# Reshaping a minibinder for an Acetobacterium acetyltransferase domain

The starting design is a 66-residue minibinder with no reliable predicted position on its target, an N-acetyltransferase domain-containing protein from Acetobacterium.

Target sequence: MDEKDYDRIHDLMKASFQEEEIRTYESGLKQLEYTNYRILTVRNKDADIIGFIADWELESFIFLEHFAVDTKYRGAGIGSAMLATYLNQATNTVILEVEDYDTEIEKRRIGFYQRMGFHLSEFGYLQPILRGDTCKEIPLRIMSFSDKLTEQDFNTFKNEVFSKIYKVSN

Starting design: MARRRRRRVTPKEVVEQLREDGHRALLEEDERGREVVRIEDEEGEVLARFIYEDGVPIALEVNNIN

Predicted starting complex, target first:
Amino acid sequence: MDEKDYDRIHDLMKASFQEEEIRTYESGLKQLEYTNYRILTVRNKDADIIGFIADWELESFIFLEHFAVDTKYRGAGIGSAMLATYLNQATNTVILEVEDYDTEIEKRRIGFYQRMGFHLSEFGYLQPILRGDTCKEIPLRIMSFSDKLTEQDFNTFKNEVFSKIYKVSN
Amino acid sequence: MARRRRRRVTPKEVVEQLREDGHRALLEEDERGREVVRIEDEEGEVLARFIYEDGVPIALEVNNIN
């Protein structure tokens, strides 16, 4: 991914997520050096990036870390089509994090993913800090496609994410 | 032990989901006989086409938005 495309991706990340949910520009750019991390893009006819999915391929799971659509393109089902395409091609259980807040925004996000076939887990964790200038930990729950996780699968996933992605010791 | 195999979502199921979410979506067939999920704006203009070949998604084409 060239620097112009990454600039656009980082702008979409800033527009779509809280500061605590994304890495700094430099850290995120360096993250593309990992062979098991990728950013899948969707472009319009002028080749502008209008949405993306960023995921990690783990041993037994795919971690969908970030999923965003440009605000100009929201509300018409493009995000649903992107996600349906992505899930149709996935070769492993896809897992994502949602914030464990009882807000209308978070309820809509969970509802959207449930309609797409994700199951909300009973299990969760506090998100480790992504930025060195840090913030408070974010309480999270996880969702999985296409089956609800067992406790054993959840623990396996958490250990992989913490060690390989968040890079924290237990 | 058990291998995890994910069931593919059919074009018809994608259209049904999009409609349940309130979007204007249609299932159509192109000139080559491929199934296409067509997403429209409020005026009936095409926003995106999701093209399937033998039940497998092969392309998503998104039009520009003015």

All structures and outcomes here come from computation, not experiment. Each variant changes the binder and is compared with the baseline, the best design so far.

## 1. What does F50->L do in the third strand?

Prediction: The variant ranks far higher and becomes the baseline. The binder now settles into a defined pose, with L50 against target A81. A smaller side chain may fit this helix face more easily than phenylalanine's rigid ring.

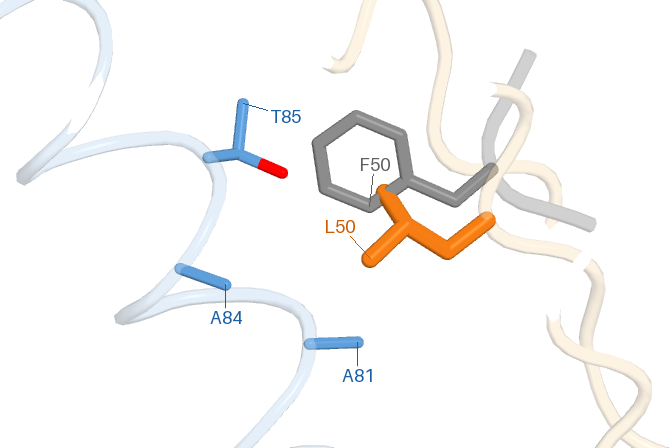
F50->L near target A81, A84 and T85, with the old side chain gray, the new one orange and target residues blue. In every panel, a dashed line is a polar contact in that particular model; the text counts only contacts that most of the models share.

## 2. How does Q17->N fare in the first helix?

Prediction: It comes out ahead and is carried forward. Like glutamine, asparagine lies against target F112, R115 and M116 and hydrogen-bonds to R115. The shorter amide also bonds to target S80, plausibly helping it bridge two helices. Binder I65 adds a backbone hydrogen bond to target Y73.

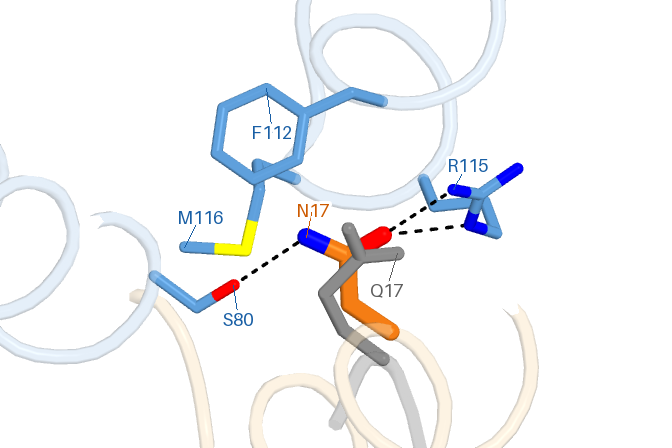
Q17->N with target S80, F112, R115 and M116.

## 3. Does R4->L matter near the N-terminus?

Prediction: The ranking holds steady, and the baseline stays. Neither side chain makes lasting contact with the target, which probably makes this loop's lost charge unimportant.

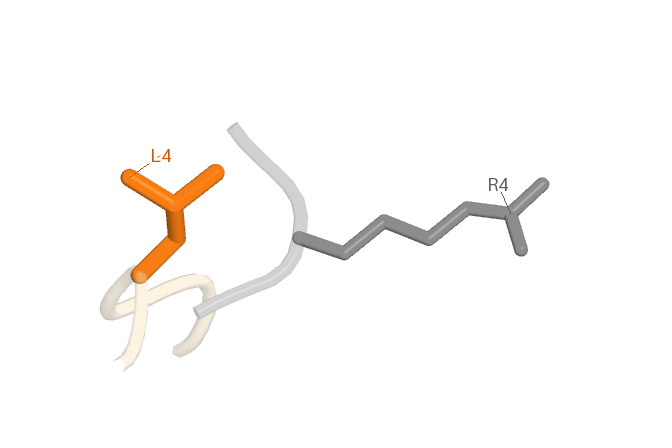
R4->L, with the old binder overlaid on the new pose and no target residue close enough to draw.

## 4. What follows from V9->I in the opening loop?

Prediction: The two designs rank about level, so valine stays. Isoleucine keeps the nonpolar contacts with target A84, L87 and F145, loses M116 and adds a backbone hydrogen bond to N88. Binder N17 trades its bonds to target S80 and R115 for one to R115's backbone. Gains and losses may cancel.

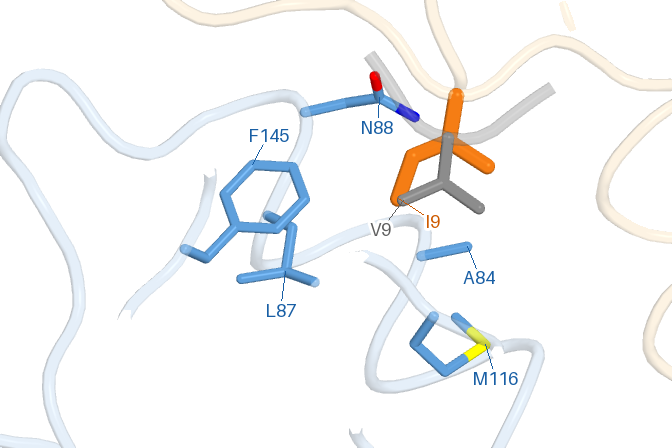
V9->I among target A84, L87, N88, M116 and F145.

## 5. How do P57->Q and N64->H work together?

Prediction: The pair ranks lower and is dropped. In the fourth strand, Q57 hydrogen-bonds to target T85 but loses proline's contact with N88. Loop residue N64 bonds to target N44, D46 and the K45 and D46 backbone, whereas histidine keeps only a bond to D46. That thinner network may contribute, but neither change is isolated.

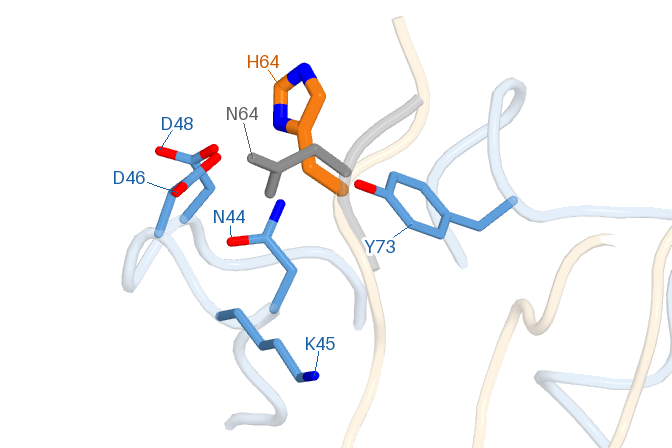
N64->H beside target N44, K45, D46 and Y73.

## 6. What about P57->A?

Prediction: Little changes, and proline is retained. Alanine still touches target N88 but no longer T85, so the proline ring appears dispensable.

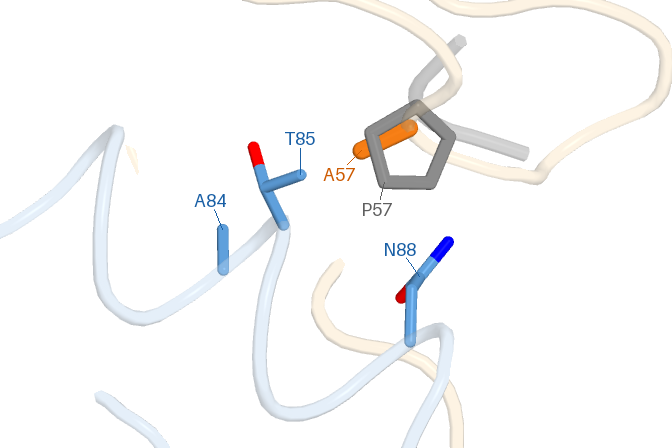
P57->A with target A84, T85 and N88.

## 7. Where does E20->D leave the first helix?

Prediction: The variant falls behind the baseline. Glutamate rests against target R115, while aspartate, one carbon shorter, only grazes it. Binder N17 also loses target S80 and F112. With the charge unchanged, reach may be what matters.

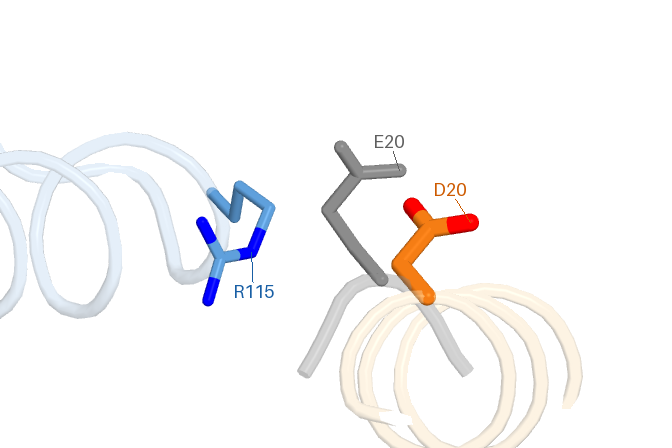
E20->D next to target R115.

## 8. How does the target respond to L18->F?

Prediction: The change is predicted to weaken binding greatly, so leucine stays. Both residues sit on target G77 and S80, but farther away binder R7 loses target F145 and S146, and binder V9 loses target A84. A bulky ring against this closely approached helix may shift the binder.

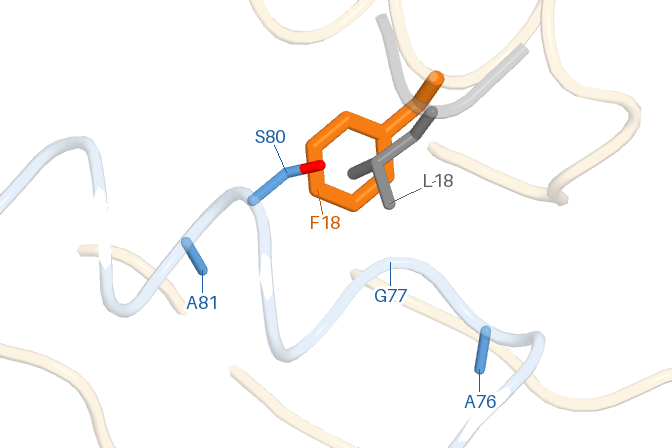
L18->F facing target A76, G77, S80 and A81.

## 9. What do L18->I and N63->Y do as a pair?

Prediction: Together they rank higher, and both join the baseline. I18 keeps leucine's contacts with target G77 and S80, and binder I39 now meets G77 too. Loop residue Y63 replaces asparagine's hydrogen bond to target K45 with packing, retaining the backbone bond to Y73. Aromatic rings can suit lysine's long hydrocarbon stem, but either change could be responsible.

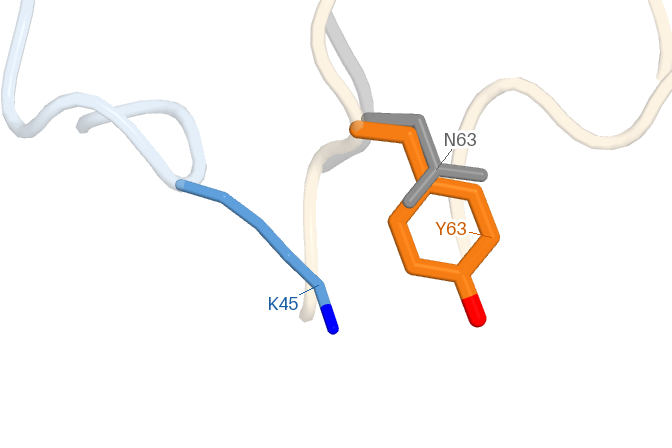
N63->Y alongside target K45.

## 10. What happens with D21->I in the first helix?

Prediction: This variant ranks far lower and is set aside. Aspartate forms a salt bridge with target R115, and with isoleucine the binder has no dependable pose. That charge pair likely anchors the helix.

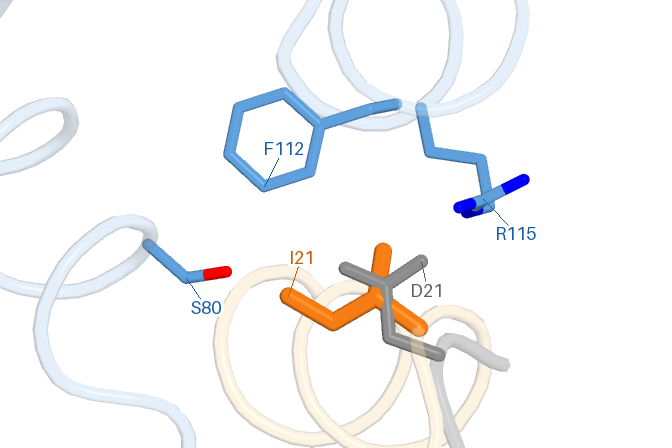
D21->I overlaid on the earlier design's pose, near target S80, F112 and R115.

## 11. Does Y52->R alter the third strand's fit?

Prediction: It comes out behind, so tyrosine stays. Y52 only brushes target A84, and arginine finds no consistent partner. Binder P57 loses target T85, but that loss was tolerated in variant 6, so the contacts leave this result unexplained.

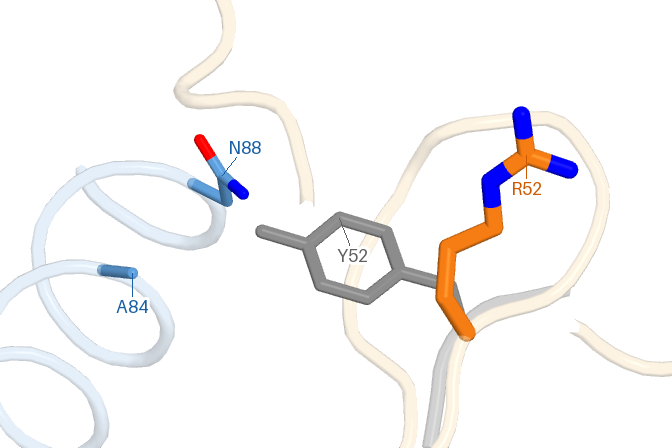
Y52->R near target A84 and N88.

## 12. How does D21->R combine with L60->S?

Prediction: The combination lands far below the baseline. No reliable pose remains. Arginine puts a positive charge where aspartate paired with target R115, while serine removes the fourth strand's leucine packing on target A81 and M82. Either could hurt, and their shares are unknown.

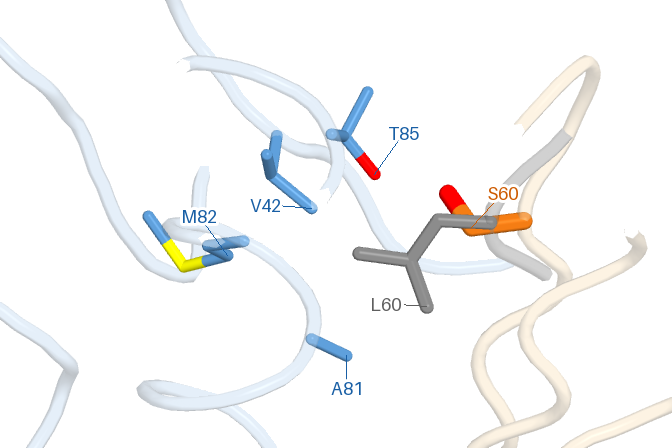
L60->S overlaid on the earlier design's pose, with target V42, A81, M82 and T85.

## 13. What comes of A48->Y in the third strand?

Prediction: The change is predicted to weaken binding and is not kept. Alanine hardly reaches target I78, while tyrosine presses against it and hydrogen-bonds to the target's Y73 backbone. However, binder V62 and Y63 lose their backbone bonds to target K45 and Y73, respectively. The ring may displace that segment.

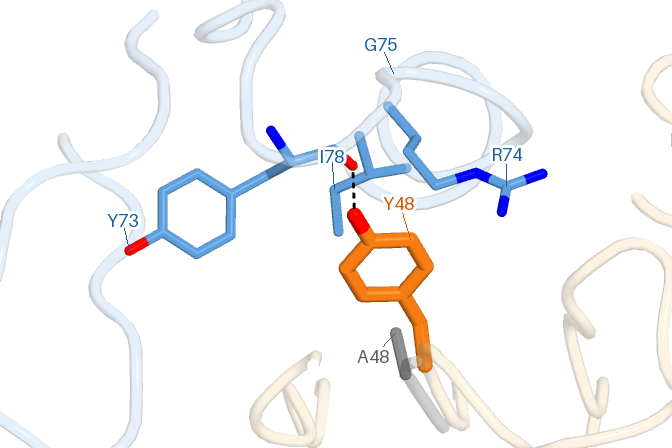
A48->Y among target Y73, R74, G75 and I78.

## 14. What is the effect of N17->H with L50->D?

Prediction: The result is roughly a tie, leaving the baseline in place. H17 keeps asparagine's packing and its bond to target S80, but bonds to F112's backbone instead of R115. D50 still touches target A81, and binder E61 gains a salt bridge with target K45. Position 50 may not need to be nonpolar, though the changes could offset each other.

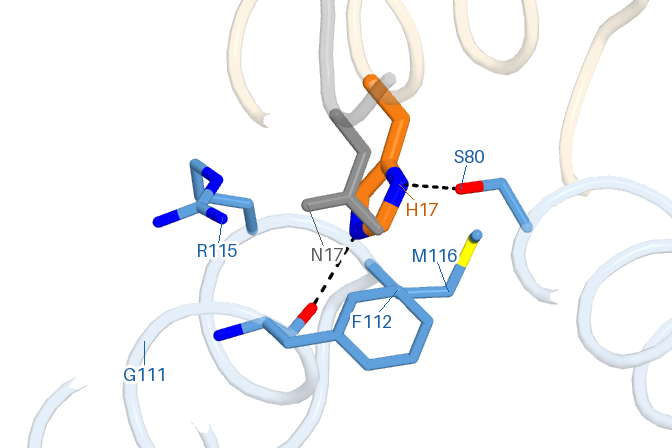
N17->H with target S80, G111, F112, R115 and M116.

## 15. How does I18->Y fare?

Prediction: It ranks far lower, and isoleucine remains. I18 nestles against target G77 and S80, whereas the tyrosine variant has no well-defined pose. As with phenylalanine, the ring is probably too large here.

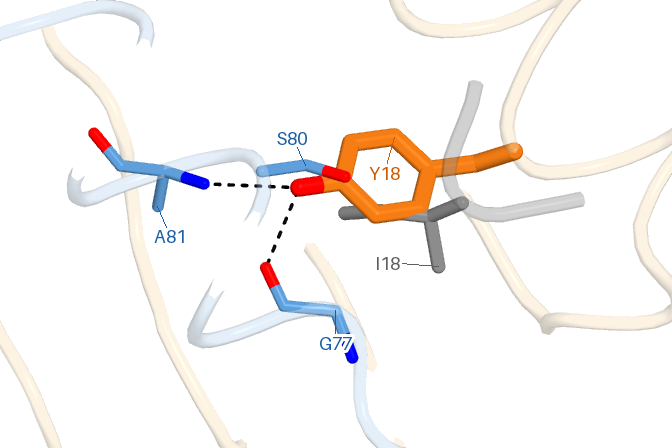
I18->Y facing target G77, S80 and A81.

## 16. What does H23->F do in the loop after the first helix?

Prediction: It makes no clear difference, so histidine stays. H23 touches target G75 and A76 and hydrogen-bonds to G75's backbone. Phenylalanine keeps only the G75 packing, suggesting that the bond adds little.

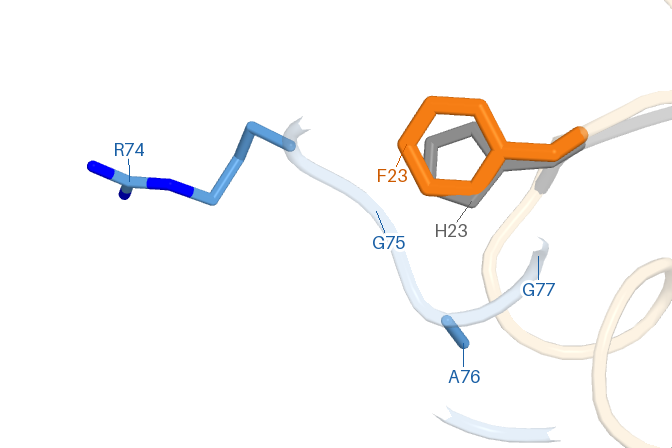
H23->F beside target R74, G75, A76 and G77.

## 17. What about H23->A with N64->D?

Prediction: The variant ranks about the same and is not adopted. A23 retains only target A76. D64 still bonds to target N44 but loses asparagine's other hydrogen bonds and brings a like charge close to target D46. The contacts do not explain why this costs so little.

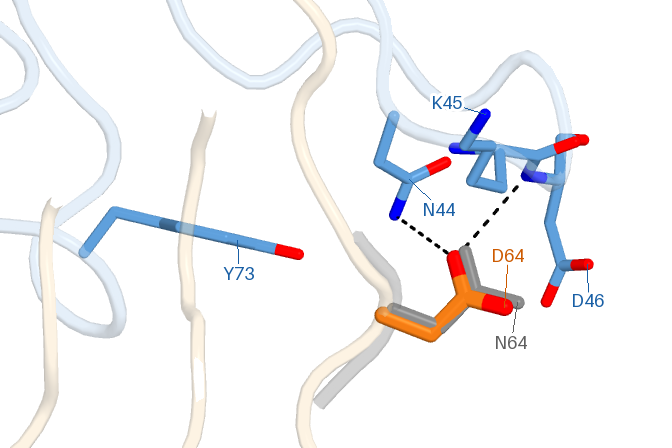
N64->D beside target N44, K45, D46 and Y73.

## What this target wants

The best design is variant 9, carrying F50->L, Q17->N, L18->I and N63->Y. It ranks far above the start and has a confidently predicted interface.

Final design: MARRRRRRVTPKEVVENIREDGHRALLEEDERGREVVRIEDEEGEVLARLIYEDGVPIALEVYNIN

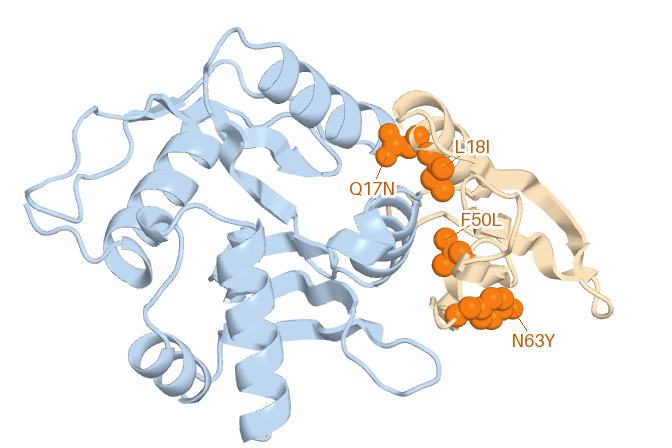
The final complex, with the target pale blue, the binder pale orange and side chains that differ from the start as orange spheres.

Along the binder's first helix, the predictions favor a hydrogen-bonding residue such as asparagine at 17, between target S80 and R115. They also favor glutamate's reach at 20 and an acidic residue at 21, both facing target R115. Position 18 suits isoleucine or leucine against target G77 and S80.

Elsewhere, the favored design puts valine or isoleucine at binder position 9 against target L87 and F145, and leucines at 50 and 60 against target A81, though neither is shown to be the only option. Binder residues 62 to 65 hold the target's N44 to D46 loop and Y73 through packing and hydrogen bonds. Binder positions 4, 23 and 57 appear more forgiving.

The predictions argue against aromatic rings at binder positions 18, 48 and 50, arginine at 52, a shorter acid at 20 and losing the negative charge at 21.